The target is a DUF6176 family protein from Weissella, and the sequence used here may cover just one of its domains. Its binding site combines a largely nonpolar stretch of helix with neighbouring loops and an acidic patch.

Target sequence: MHTELTKFYIRPGKEARVHDWMSFLSEHLSEVSLTLPAEHIFIESVFYEEQAEKPCLYWFTVETNGGRDVEKSPDWIDKEHIAYWNECIDNSREPINLTALMTCFAPRVKENMSTQPNLKHSVHIND

The starting design, a helical minibinder of 78 residues: NERLEKLFLEELKKLAKEAEEESKNPALQKAMAEAVKLYEADPDSKGKIEEIAKKVAKEVDDPDDEHLQFFYFFLVAQ

Co-folded model of the target and the binder:
């Protein structure tokens, strides 16, 4: 289990559309959450850098290897996500994968992510 | 929500297919295939699917099996 952080540049003039994109994801969090296990993703979070010389997003994940590629997904939510991606992300610029130097998980969080079913902490913790 | 039920089934199928192709545990492969069939027949079967996951978790030799981990994580993320 590891963390990834990737910087993506936004196409000039698409900042408002990125807002629409994040609103779409936020309105459909139940659907987004359902897609994460097949991608081997535990946490996905997106950050916008307001003061950047060039507008950009930081895409943070906690994940393991071997997840399914979202681009090959037949799911409607993934297709809408990719459509926003293609509109908003400047593919002419290489994304920047930041080096993860240290990641720490609280013991309770680590237990819930690494073993099934550790009955010490109920599986309904976050209902 | 009928749309969420359809998505749940499609994502469960993805996880079951990955386990079929990559898991080294036949009990897990069978359990996930059974879970797919149960949900296809009855979207109210999530409780039965959770019990299947708990049973197979006791039968898997590798407690850190990623396919079991994501199957269980998928069920509790609801």
């Amino acid at each position: 289990m590891h963390t990834e952080l990737t910087k993506f540049y936004i196409r000039p003039g698409k900042e408002a559309r990125v807002h629409d994109w994040m609103s779409f994801l936020s309105e459909h969090l139940s659907e987004v959450s359902l897609t994460l296990p097949a991608e081997h993703i535990f946490i996905e979070s997106v950050f916008y850098e307001e003061q950047a010389e060039k507008p950009c997003l930081y895409w943070f994940t906690v994940e393991t290897n071997g997840g399914r590629d979202v681009e090959k997904s037949p799911d409607w939510i993934d297709k809408e996500h990719i459509a926003y991606w293609n509109e908003c992300i400047d593919n002419s610029r290489e994304p920047i994968n930041l080096t993860a130097l240290m990641t720490c998980f609280a013991p309770r969080v680590k237990e819930n992510m690494s073993t099934q079913p550790n009955l010490k902490h109920s599986v309904h913790i976050n209902d | 929500n009928e749309r969420l039920e359809k998505l749940f089934l499609e994502e469960l199928k993805k996880l079951a297919k990955e386990a079929e192709e990559e898991s080294k545990n036949p009990a897990l492969q069978k359990a996930m295939a059974e879970a797919v069939k149960l949900y296809e027949a009855d979207p109210d079967s999530k409780g039965k699917i959770e019990e299947i996951a708990k049973k197979v978790a006791k039968e898997v030799d590798d407690p850190d099996d990623e396919h079991l981990q994501f199957f269980y994580f998928f069920l509790v993320a609801q």

All structures and outcomes described here were computed, and none was measured in an experiment.

The binder began with its first and fourth helices against the target. Its leucines and phenylalanines gathered around target L34 and P37, while charged side chains reached toward target H40, R68, D75 and D78. Each round was compared with the working design, meaning the best one up to that point.

Round 1 paired R3K with F73M, and predicted binding was stronger. In the first helix, lysine rested against target W76 as arginine had. In the fourth, methionine took over the phenylalanine's contacts with target P37 and F42, while elsewhere binder E11 lost touch with target L34. A flexible methionine may fit its spot more comfortably than a rigid ring, but the credit cannot be divided between the changes. Both entered the working design.

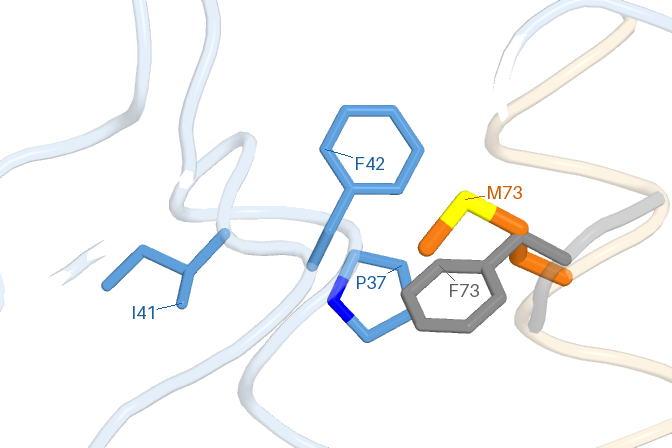
F73M beside target P37, I41 and F42, with the old side chain in gray, the new one in orange and target residues in blue. Dashes in these pictures mark polar contacts in a single prediction; the text goes by what most predictions agree on, which may be fewer bonds.

Round 2 tried L4I and Y72R, which left predicted affinity about level. Isoleucine in the first helix settled against target L34, which the leucine had only grazed, and binder E11 regained contact there too. In the fourth helix, arginine gave up the tyrosine's packing with target P117 and L119 and merely brushed Q116. Gains and losses may have cancelled, and neither change was kept.

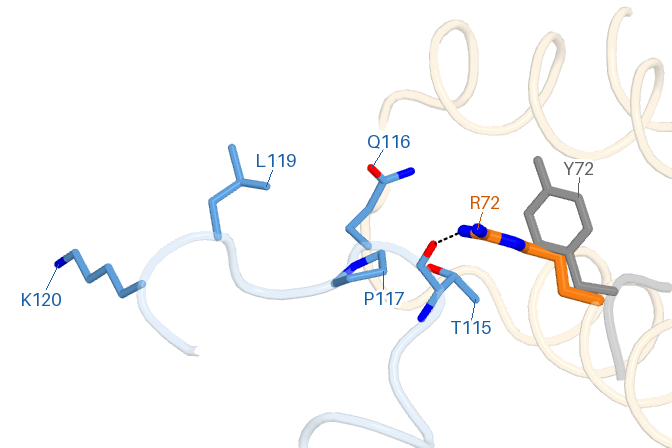
Y72R near target T115, Q116, P117, L119 and K120.

Round 3, A77I, made no real difference to the score. Alanine in the fourth helix had touched target L34, and the larger isoleucine also reached S33 and P37, while binder M73 picked up target L36. There was evidently room for more side chain, but filling it brought no predicted benefit, so alanine stayed.

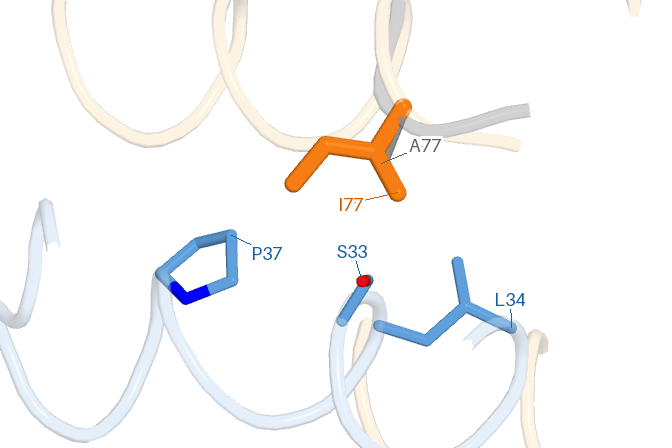
A77I beside target S33, L34 and P37.

Round 4 combined E18Y and Y72F, and predicted affinity fell sharply. Binder E18, in the first helix, had hydrogen bonded to target H40 and lain against R68, while binder Y72 had packed with target P117 and L119. The variant could not be placed reliably on the target, so its contacts are unknown. Losing the glutamate's hydrogen bond is a plausible cause, although the tyrosine hydroxyl at 72 went at the same time. The pair was discarded.

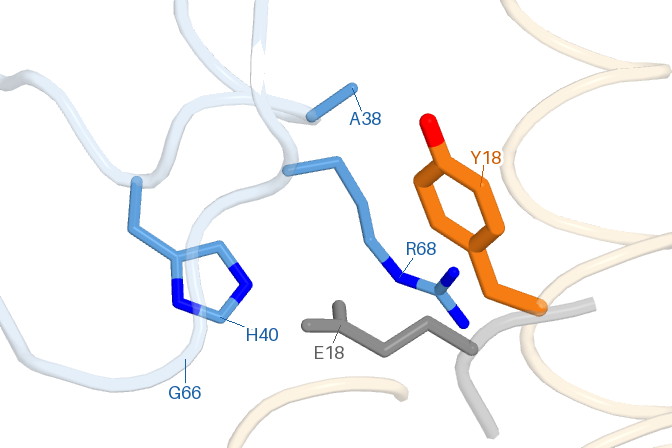
E18Y with target A38, H40, G66 and R68.

In round 5, E51Q left predicted binding essentially unchanged. This position in the third helix made no lasting contact with the target as either glutamate or glutamine, which probably explains why removing its charge mattered so little. The glutamate remained.

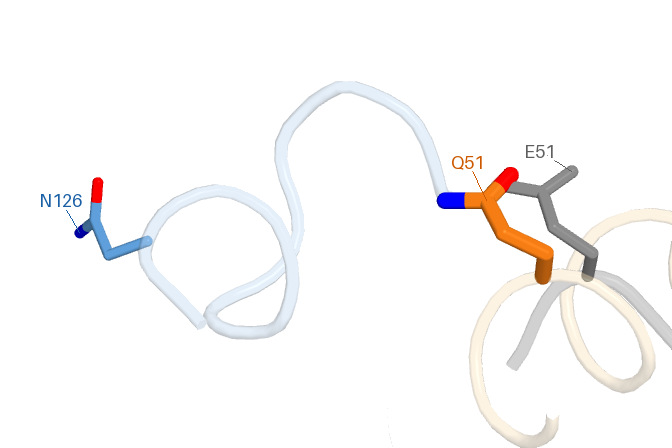
E51Q and target N126.

Round 6 brought E11K and E21V, a pair predicted to weaken binding severely. Both sit in the first helix. Binder E11 had packed against target T35 and D75, close to the negative charges of D75 and D78, so lysine might have seemed a natural partner. Binder E21 had formed a salt bridge with target R68, which valine cannot do. No dependable binding arrangement emerged, and either change could have been responsible. Both were dropped.

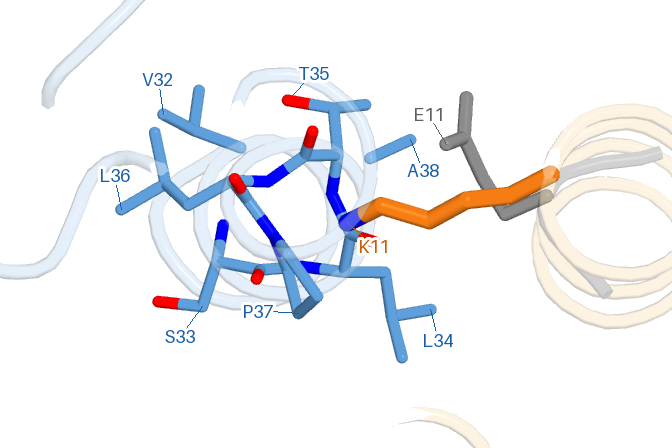
E11K, with the variant laid onto the earlier design's pose, near target residues V32 through A38.

Round 7 tested E11Y alone, and it too was far inferior by the score. Tyrosine removed the like charge near target D75 and D78, yet the binder again found no convincing position. A bulky ring may be hard to accommodate where glutamate had lain against target T35 and D75. The working design kept E11.

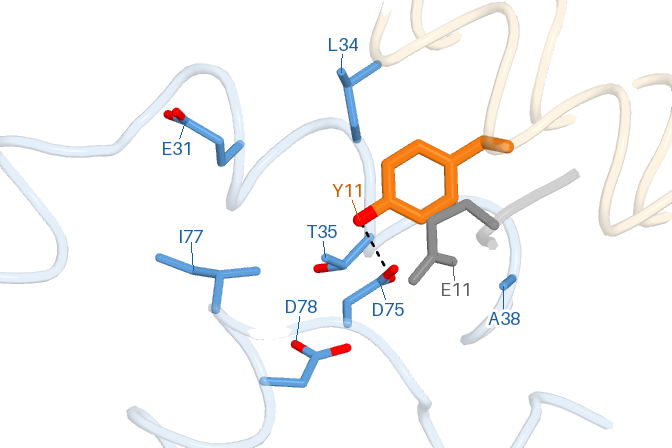
E11Y among target E31, L34, T35, A38, D75, I77 and D78.

With K14Y in round 8, predicted affinity rose. This first-helix lysine had looked well placed, with salt bridges to target D75 and D78, a hydrogen bond to S73 and packing against A38. Tyrosine kept A38 and leaned on R68, and the binder shifted on the target. Target R68 now formed its salt bridge with binder E11, leaving E18 and E21, and binder E10 was no longer near the like charge of target D75. Exposed salt bridges often contribute little because water competes for them, so ring packing and the rearranged charges may have been worth more. K14Y was carried forward.

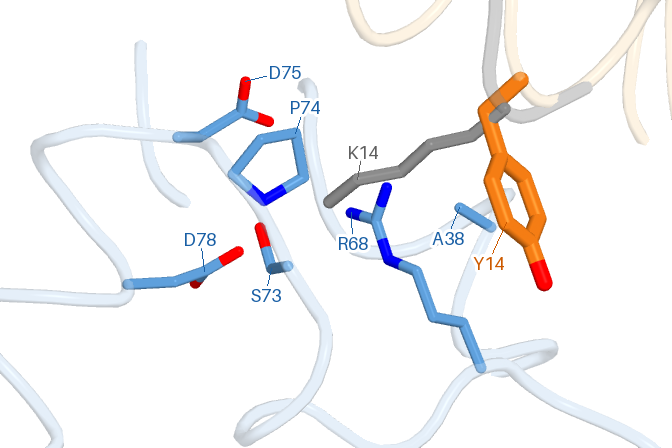
K14Y with target A38, R68, S73, P74, D75 and D78.

Round 9 introduced E18I, which was expected to hurt binding. Glutamate had packed against target H40 and hydrogen bonded to it, whereas isoleucine held no consistent contact. New packing by binder L4, F70 and Y72 did not make up the difference. Together with round 4, this suggests that target H40 needs a polar partner of suitable reach. E18 was retained.

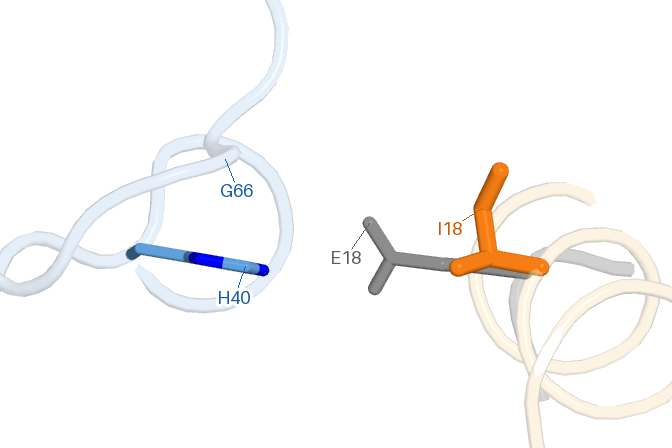
E18I near target H40 and G66.

Round 10, K54M, scored about the same as the working design. Lysine in the third helix had just skimmed target P117, and methionine packed against L119. That nonpolar contact at the edge of the site apparently added little, and it was not adopted.

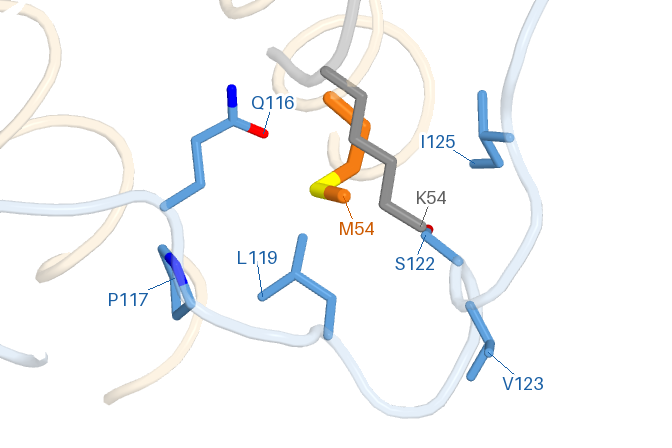
K54M near target Q116, P117, L119, S122, V123 and I125.

In round 11, F74L was predicted to strengthen binding. The fourth-helix phenylalanine had touched target L34 and P37, while leucine touched only L34. Elsewhere, binder L4 gained contact with target L34, and binder E11 stopped packing against target D75. The smaller side chain may have let the two helices settle more closely around L34, though the contacts alone do not establish this. The change joined the working design.

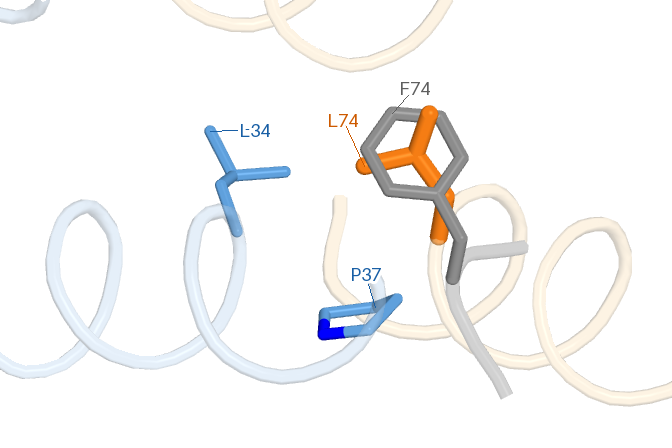
F74L beside target L34 and P37.

Round 12 tried E11Q, with little effect on predicted affinity. Glutamine preserved the packing against target L34 and T35. It exchanged the salt bridge with R68 for a hydrogen bond to D75 and removed a like charge, although binder E10 now came close to target D75. The trade seems to have been even, and glutamate stayed.

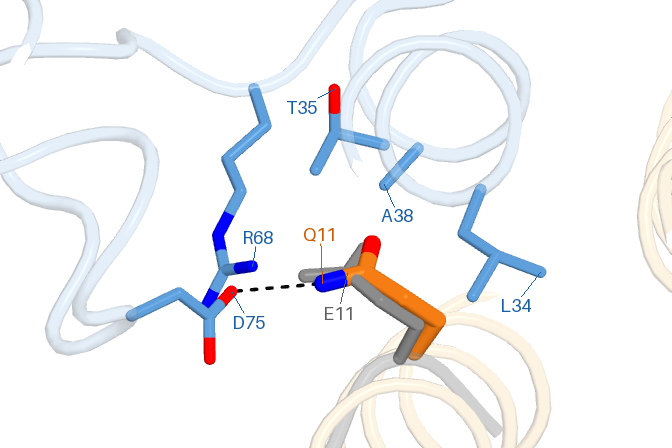
E11Q among target L34, T35, A38, R68 and D75.

Round 13 made Y14E and M73F together, and predicted binding was weaker. Glutamate at 14 still touched target A38 and R68, but without a ring's broad surface. Phenylalanine at 73 kept target F42 and reached M113 but lost P37. The result fits a preference for tyrosine and methionine, without showing which change did the harm. Neither was kept.

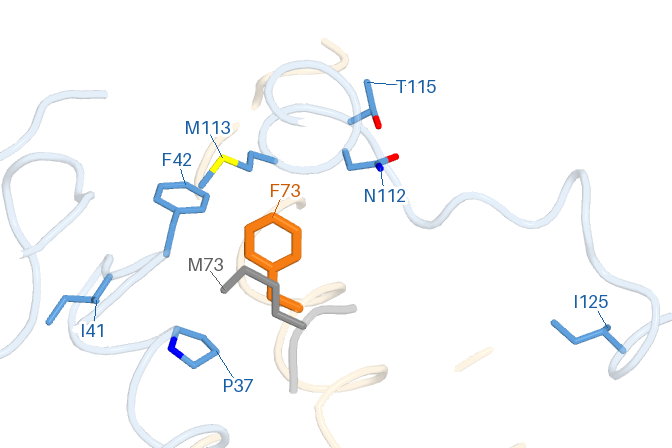
M73F with target P37, I41, F42, N112, M113, T115 and I125.

The charge reversal K58E in round 14 was neutral by the score. Neither side chain at this third-helix position engaged the target steadily. Binder Q69 gained a hydrogen bond to the backbone of target S114, with no evident benefit, and lysine remained.

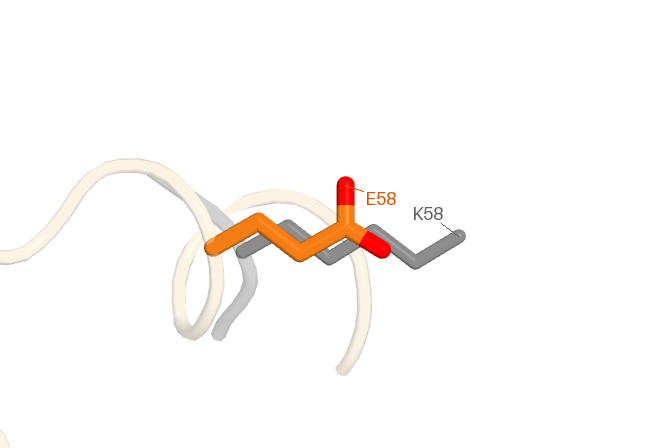
K58E, with no target residue close enough to be drawn.

Round 15, E11G, barely moved predicted binding. Glycine gave up the packing with target L34 and T35 and the R68 salt bridge, but also shed the repulsion from D75 and D78. Binder E10 gained contact with target P74, and binder Y14 hydrogen bonded to the backbone of target R68, while binder L7 lost target I77. Position 11 thus appeared to contribute little overall, though tyrosine had been costly in an earlier background. Glycine was not adopted.

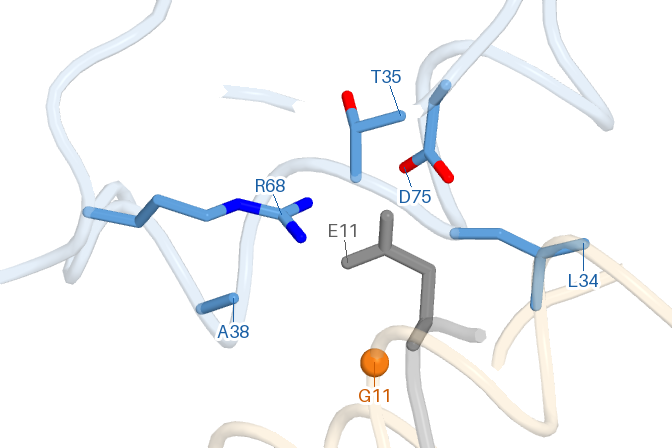
E11G near target L34, T35, A38, R68 and D75.

In round 16, L15F sent predicted affinity down steeply. Phenylalanine touched the same target residues as the first-helix leucine, P37 and A38. However, binder E11 lost contact with target T35, and binder E18 lost its hydrogen bond to target H40. The larger ring may have propped the helix away from the surface. Leucine stayed.

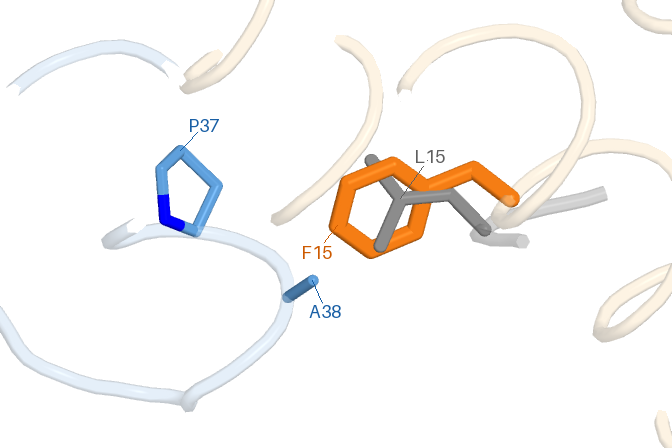
L15F against target P37 and A38.

The best design overall was the one reached in round 11, carrying R3K, K14Y, F73M and F74L. Its predicted binding was much stronger than the starting design's, and its interface was modelled with confidence.

Final sequence: NEKLEKLFLEELKYLAKEAEEESKNPALQKAMAEAVKLYEADPDSKGKIEEIAKKVAKEVDDPDDEHLQFFYMLLVAQ

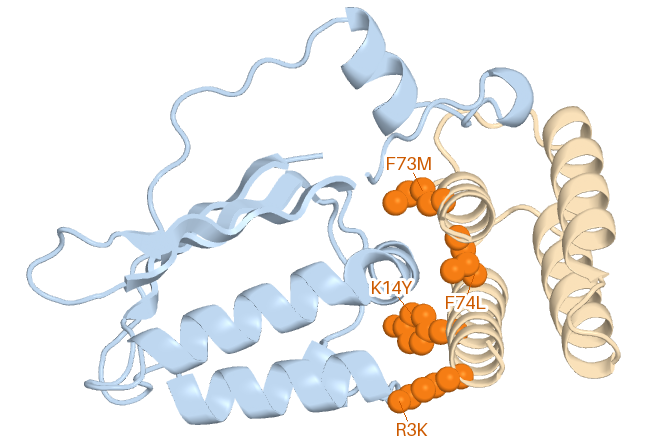
The whole final complex, with the target in pale blue, the binder in pale orange and side chains that differ from the start as orange spheres.

For this target, the predictions favor a closely fitted nonpolar face around its L34, P37, A38 and F42. Binder L4, L7, F8, L15, F70, M73, L74 and A77 supply that face. Leucine was preferred to phenylalanine at both 15 and 74, and methionine looked suitable at 73, though it was never tested alone.

Around that core, the predictions favor tyrosine at binder position 14 against target A38 and R68, and glutamate at 18 to hydrogen bond with target H40. Binder E66 and Q69 add modelled hydrogen bonds to target T64 and to the backbone of N112, M113 and T115, but neither was varied. Position 11 tolerated glutamate, glutamine or glycine, and changes in the third helix made little difference. The computed results argue against bulky rings at 11 and 15, against giving up the polar contact at 18, and against assuming that more contacts or salt bridges will mean tighter binding.